# A nanobody on an acidic helical surface: which mutations suit it?

How does a small antibody domain hold on to a bundle of helices? The target here is an imelysin-like domain-containing protein from Acinetobacter, and the sequence shown may be only one domain of it.

Target sequence: MNIKLFTALFLIIALSACNKEPEQHATAQTDRPTLTAQFEQSDEMISKYLDQLDDPNTTLDDKTRIVCQDYPKEYKSNYMPNLLKLNPENYTETKLLSDLDIALNYYKEKENIQCKDTK

The binder is a nanobody, a single antibody domain that grips mainly through its CDR loops. Its residues are numbered sequentially along the chain shown.

Starting nanobody: QVQLVETGGGLVQAGGSLRLSCAASGRDIRLYSMAWFRQAPGTEREFVALITLTGLTFYADSVKGRFVISRDNDKNMAYLQMNSLKSEDTAIYYCGASDRPPTGSYNRLGRYDYWGQGTQVTVSS

The predicted pose of the binder on its target:
Amino acid sequence: MNIKLFTALFLIIALSACNKEPEQHATAQTDRPTLTAQFEQSDEMISKYLDQLDDPNTTLDDKTRIVCQDYPKEYKSNYMPNLLKLNPENYTETKLLSDLDIALNYYKEKENIQCKDTK
Amino acid sequence: QVQLVETGGGLVQAGGSLRLSCAASGRDIRLYSMAWFRQAPGTEREFVALITLTGLTFYADSVKGRFVISRDNDKNMAYLQMNSLKSEDTAIYYCGASDRPPTGSYNRLGRYDYWGQGTQVTVSS
């Protein structure tokens, strides 16, 4: 009777369970590896928005949604706050918002997009 | 089309400093984010530093606190001041430019459509 096959399956299942990523709870204490991971995740999401905006096959409706809603929301909710926490000495909210406005205006002019006033 | 030429590379002892220059022509660099990448033999070209249109800077962790990227829009120049150089900094350094917005994957080669020829930096121990 060979028990080795059950041990191998058990290891695969254990690795899957060990690889789950529990959400870290926000505390008063800043965790630099968590902030870095959150910033990099937001940077990746914004990268995908920019790829879609640069893709001629992306519809105008999708470009409009990205420029008017998804990009500024992700930037303001995740990208900017995490970057400010990671390096408050070199970044300010005013400069980061100015950089966002430059980016949004670039695509609004390129694609002739007008955003509805939504909150 | 913007054209980019790097200068200022050379041989330097570990702990020393160099200043790389990137001269742009054909277009005003006010229209571009400017970046430095580097490539050591047998490796892929890796991100070093970026300066945005508004002057925000981003650095690879390996160079943070030692390198300073800057731009002089009036002279159509970007610079990389490299301090406390290590043998691991030995590479060909490339200046890149992007007319895309400065956020989102700024550390990826595909974001930069314009490149210089590169300048060799060699750090001896």

All structures and binding outcomes in this document are computed: they are model predictions, not measured values.

How does the starting design sit? In the model, its CDR2 lies against the target's Leu83, Tyr91, Lys95, Leu96 and Asp99. There, binder Thr54 hydrogen-bonds to target Asp99, while binder Leu56 and Phe58 supply greasy contact. CDR3 covers a strip rich in acid. Binder Arg100 and Arg111 form salt bridges with target Asp54, Arg111 also pairs with target Asp51, and Arg108 pairs with target Glu44. Binder Ser105 hydrogen-bonds to target Asp43 and Ser47, and binder Pro101 rests on target Ala103, Tyr106 and Tyr107. This is the first baseline. Each round changes one or two residues of the current baseline.

## R100S

What happens when Arg100, in CDR3, becomes serine? The mutation is disfavored by the calculation, and the baseline stays. The arginine forms a salt bridge with target Asp54. Serine is short and uncharged, so it cannot replace that bridge, which probably accounts for the drop. The model finds no reliable placement for the variant, so its new contacts stay unknown.

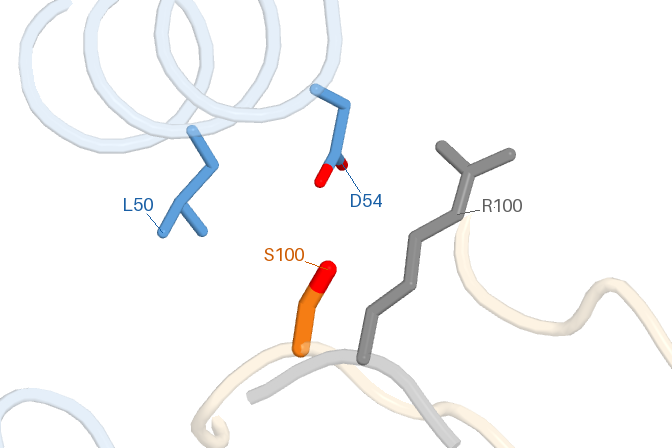
Close-up of R100S, with the old side chain in gray, the new one in orange, and target residues Leu50 and Asp54 in blue. These views use one predicted model apiece and draw its polar contacts as dashes; only those that persist from model to model count as bonds in the text.

## R111F

Can an aromatic ring stand in for Arg111, further along CDR3? In silico, R111F underperforms the baseline, which is kept. The arginine lies against target Leu50 and forms salt bridges with target Asp51 and Asp54. Phenylalanine could still offer greasy contact, but it has no charge to set against two acids, a likely reason for the lower rank. Again the variant's pose is not dependable.

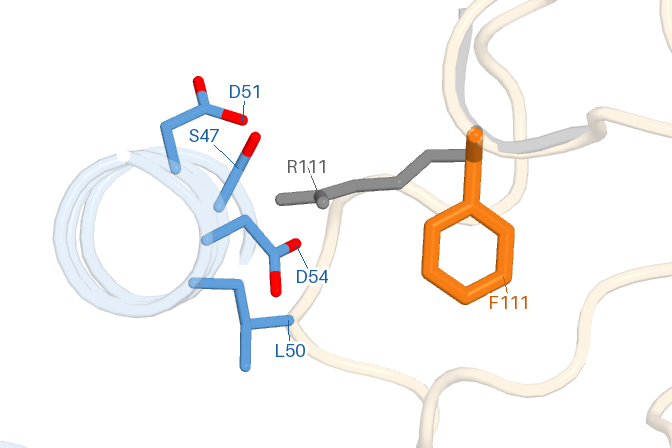
Close-up of R111F, with the variant laid onto the earlier design's pose and target residues Ser47, Leu50, Asp51 and Asp54 drawn.

## D99R

If the target is so acidic, does another arginine help? Put one at binder position 99, in CDR3, in place of aspartate. D99R scores below the baseline and is not carried forward. The original Asp99 only grazes target Tyr106, so little contact is at stake, and the variant has no trustworthy pose. The contacts do not explain this result.

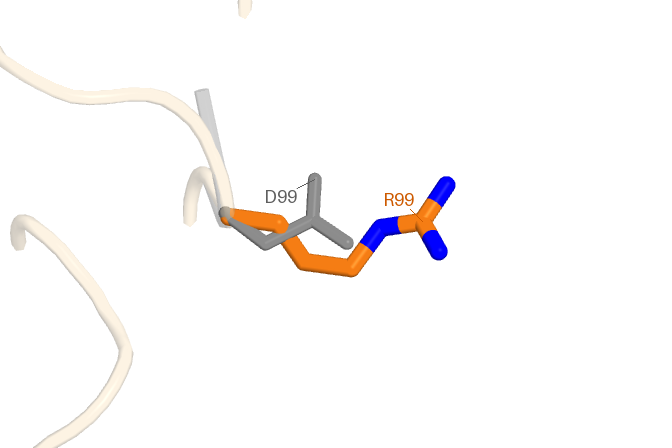
Close-up of D99R, with the variant laid onto the earlier design's pose; no target residue is close enough to be drawn.

## R100K/S105A

Suppose position 100 keeps its positive charge, as lysine, while Ser105 in the same loop becomes alanine. How does the pair fare? It is predicted to bind more weakly than the baseline, which remains in place. Before the change, Arg100 bridges to target Asp54, and Ser105 hydrogen-bonds to target Asp43 and Ser47. Alanine has no polar side chain with which to bond to Ser47, so that loss may contribute. The two mutations arrive together, however, and without a confident pose the blame cannot be divided.

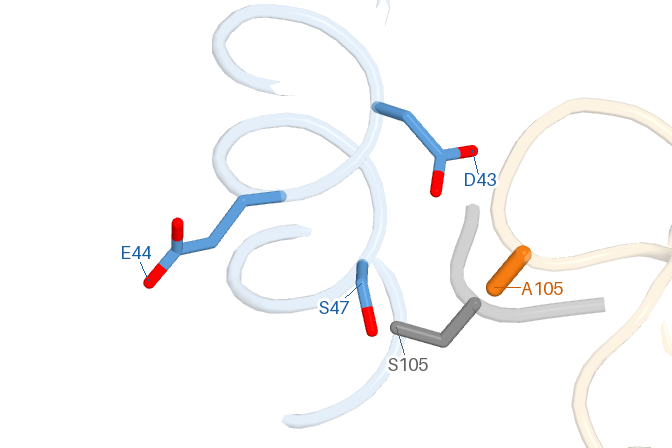
Close-up of S105A, with target residues Asp43, Glu44 and Ser47 drawn.

## L53F

Now to CDR2. Does a ring at position 53 improve on leucine? L53F ranks lower than the baseline and is dropped. Leu53 has only marginal contact with target Ile102, so there seems to be room for improvement, yet phenylalanine does not deliver it in the model. No reliable pose shows where the ring goes, and the contacts leave the result unexplained.

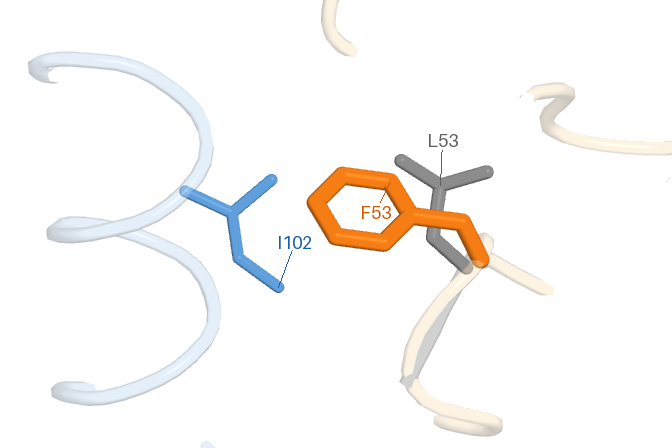
Close-up of L53F, with the variant laid onto the earlier design's pose and target residue Ile102 drawn.

## L53W/G104P

What if position 53 takes the larger tryptophan instead, and Gly104 in CDR3 becomes proline at the same time? This pair outperforms the baseline in silico by a wide margin and becomes the new baseline. Where Leu53 hardly met the target, Trp53 now covers target Asp99, Ile102 and Ala103. Pro104 settles against target Asp43, which Gly104 only brushed. A plausible reason is the added contact, since both new side chains are bigger. There are costs too: binder Arg108 loses its salt bridge with target Glu44. Because the mutations come together, neither can claim the gain alone.

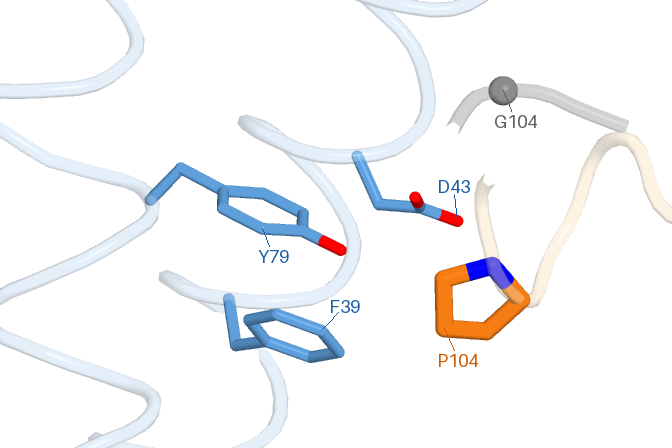
Close-up of G104P, with the old binder laid onto the new pose and target residues Phe39, Asp43 and Tyr79 drawn.

## T57E/F58V

Still in CDR2, what follows when Thr57 becomes glutamate and Phe58 becomes valine? The pair falls far below the baseline, which does not change. In the baseline, the backbone of Thr57 hydrogen-bonds to target Tyr91, and Phe58 lies against target Leu83. Valine is smaller than phenylalanine and may fill that greasy spot less well. The glutamate's share is unknown, because the variant has no dependable pose.

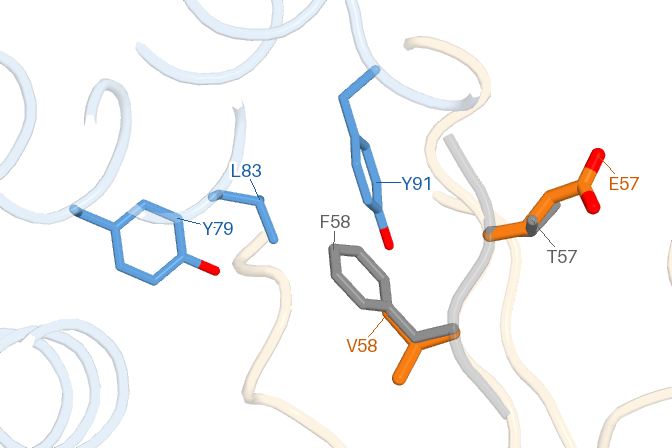
Close-up of T57E/F58V, with the variant laid onto the earlier design's pose and target residues Tyr79, Leu83 and Tyr91 drawn.

## T52F

Thr52 is a small polar residue in CDR2. Could a large aromatic one do better? T52F is strongly disfavored by the calculation, and the baseline holds. Thr52 hydrogen-bonds to target Asp99, and phenylalanine's side chain cannot form such a bond. That loss is a likely explanation, though no confident pose confirms it.

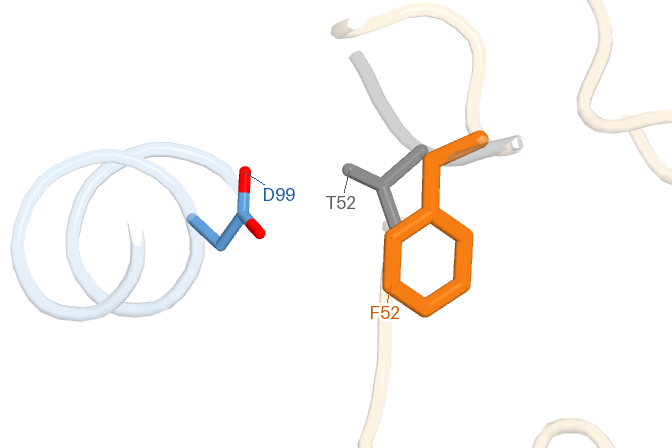
Close-up of T52F, with target residue Asp99 drawn.

## S105G/R111Y

Back in CDR3, what if Ser105 loses its side chain to become glycine while Arg111 becomes tyrosine? Together they are predicted to bind much more weakly, and neither is kept. Ser105 hydrogen-bonds to target Asp43 and Ser47, and Arg111 forms a salt bridge with target Asp54. Glycine has no side chain to bond with, and tyrosine is normally uncharged, so both losses could matter. The round cannot separate them, and the variant's pose is uncertain.

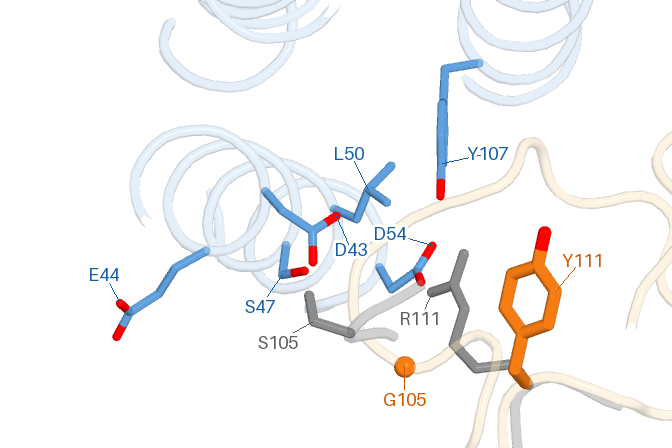
Close-up of S105G/R111Y, with the variant laid onto the earlier design's pose and target residues Asp43, Glu44, Ser47, Leu50, Asp54 and Tyr107 drawn.

## L56I

Can a change as small as leucine to isoleucine matter? At position 56, in CDR2, it ranks far above the baseline and is carried forward. Yet Ile56 touches the same target residues as Leu56 did: Tyr91, Lys95 and Leu96. Elsewhere, binder Thr103 even loses a hydrogen bond to target Ser47. The two side chains are similarly greasy and differ in where they branch, so a better fit is possible, but the contacts do not show it.

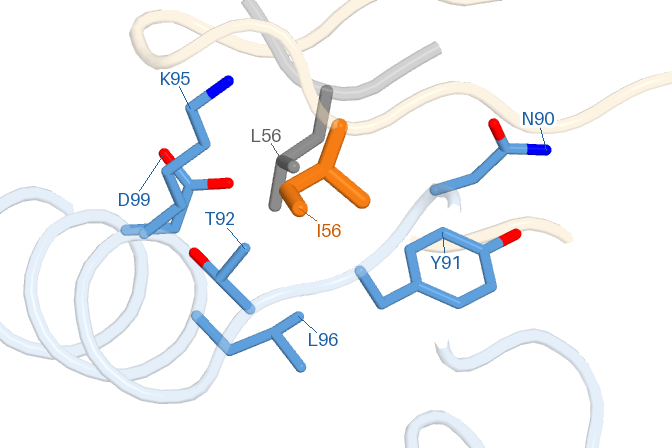
Close-up of L56I, with target residues Asn90, Tyr91, Thr92, Lys95, Leu96 and Asp99 drawn.

## P102V

What can a residue do if it has no steady contact with the target? Pro102, in CDR3, is one, and here it becomes valine. P102V scores above the baseline and replaces it. Val102 makes no steady contact either. The gains appear elsewhere: binder Trp53 rests on target Ala103, Phe58 meets target Phe39, and Arg111 hydrogen-bonds to target Tyr107. The effect may therefore be indirect, though how it travels is not clear.

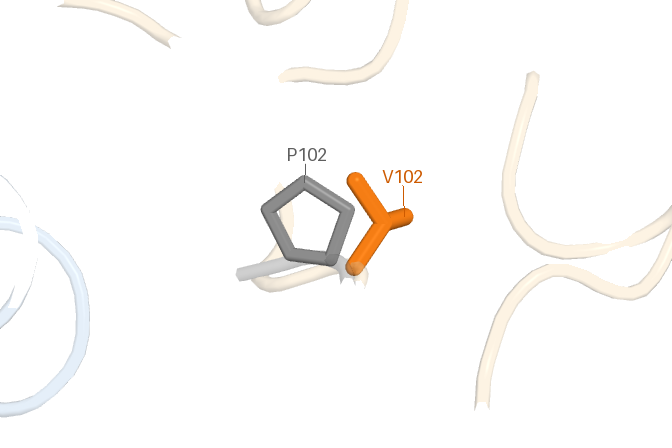
Close-up of P102V; no target residue is close enough to be drawn.

## T52Y/N107A

Does position 52 accept a ring that carries a polar group? Here Thr52 becomes tyrosine while Asn107, in CDR3, becomes alanine. The pair ranks far lower, and the baseline is retained. Tyr52 leans on target Asp99 but does not keep the threonine's hydrogen bond. The whole pose shifts, and Trp53 gives up target Asp99, Ile102 and Ala103. Tyrosine's bulk may force that shift, although N107A cannot be ruled out. Binder Arg100 gains a salt bridge with target Asp54, which evidently does not compensate.

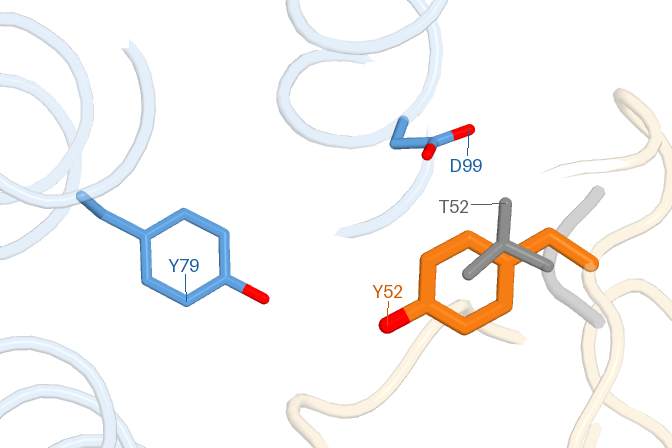
Close-up of T52Y, with target residues Tyr79 and Asp99 drawn.

## S105R

Ser105 sits near acids, so would arginine serve better there? S105R comes out about level with the baseline, which stays as it is. Arg105 keeps the backbone hydrogen bond to target Asp43 and adds a salt bridge with target Glu44, but the serine side chain's own hydrogen bonds to Asp43 disappear. The gain and the loss may roughly cancel.

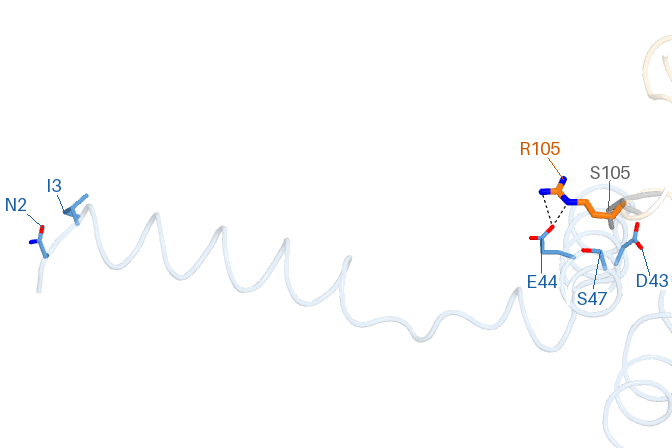
Close-up of S105R, with target residues Asn2, Ile3, Asp43, Glu44 and Ser47 drawn.

## S33A/T52N

What if position 52 stays small and polar, as asparagine, while Ser33 in CDR1 becomes alanine? The pair is predicted to bind far more weakly and is left behind. Asn52 still hydrogen-bonds to target Asp99, and position 33 has no steady target contact before or after. The one contact lost is Trp53's with target Ala103, which hardly seems enough to explain so large a drop.

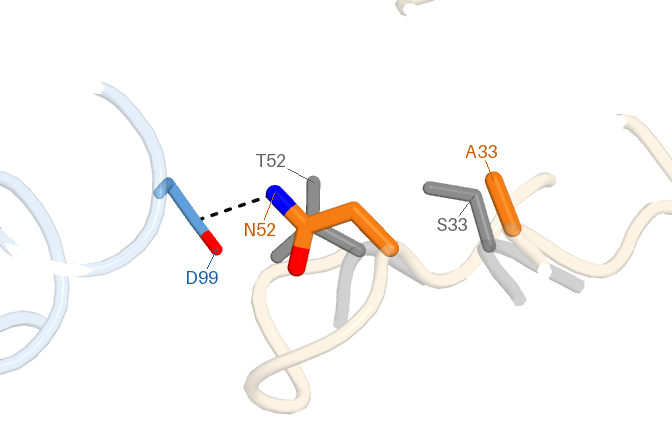
Close-up of S33A/T52N, with target residue Asp99 drawn.

## T54A/F58P

In CDR2 again, what do Thr54 to alanine and Phe58 to proline do together? They underperform the baseline by a wide margin in silico, and the baseline stands. Thr54 hydrogen-bonds to target Lys95 and Asp99 and touches Ser98; Ala54 merely skims all three. Phe58 covers target Phe39 and Leu83, while Pro58 only just reaches Tyr91. The pose shifts as well, and Trp53 loses target Asp99 and Ala103. Lost polar and aromatic groups are the likely cause, in unknown proportions.

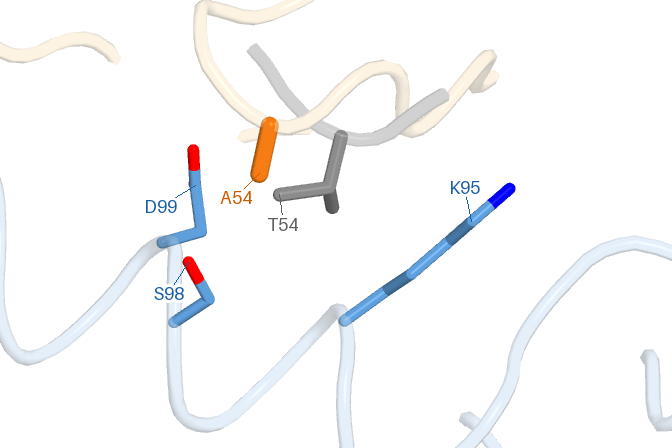
Close-up of T54A, with target residues Lys95, Ser98 and Asp99 drawn.

## The design that remains

Which design is the overall best? It is the last baseline, the start plus L53W/G104P, L56I and P102V, and it ranks far above the start in the predictions.

Best design: QVQLVETGGGLVQAGGSLRLSCAASGRDIRLYSMAWFRQAPGTEREFVALITWTGITFYADSVKGRFVISRDNDKNMAYLQMNSLKSEDTAIYYCGASDRPVTPSYNRLGRYDYWGQGTQVTVSS

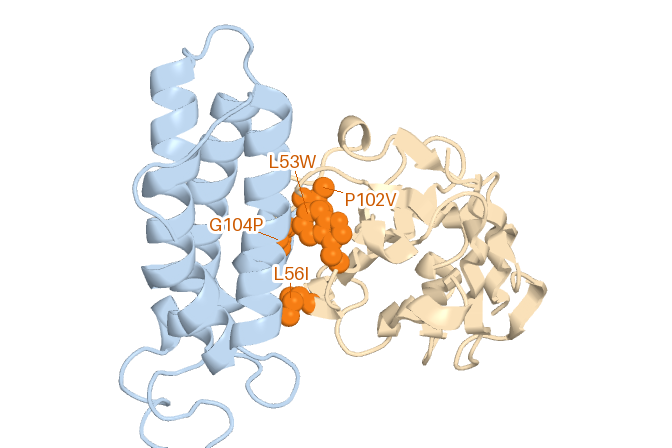
The whole final complex, with the target in pale blue, the binder in pale orange, and the side chains that differ from the start as orange spheres.

## What does this target want from a binder?

In CDR2, the predictions favor a mix of polar and greasy side chains. Position 52 is best left as threonine: phenylalanine fails alone, and tyrosine and asparagine fail in pairs, so keeping the bond to target Asp99 may not be enough. Threonine at 54 bonds to target Lys95 and Asp99, and its one replacement, alanine, fails in a pair. Tryptophan at 53 is favored alongside Pro104, whereas phenylalanine alone is not. Isoleucine beats leucine at 56, and phenylalanine looks best at 58, though its replacements were tried only in pairs.

In CDR3, the acidic strip favors arginine at 100 and 111. Serine at 100 and phenylalanine at 111 each rank lower alone. Position 105 accepts serine or arginine about equally, while alanine and glycine appear only in losing pairs. Valine is preferred to proline at 102, for reasons the contacts do not reveal.

What should be avoided? The predictions speak against removing charge that faces target Asp54, against a bulky ring at 52, and against adding arginine at 99 merely because the target is acidic.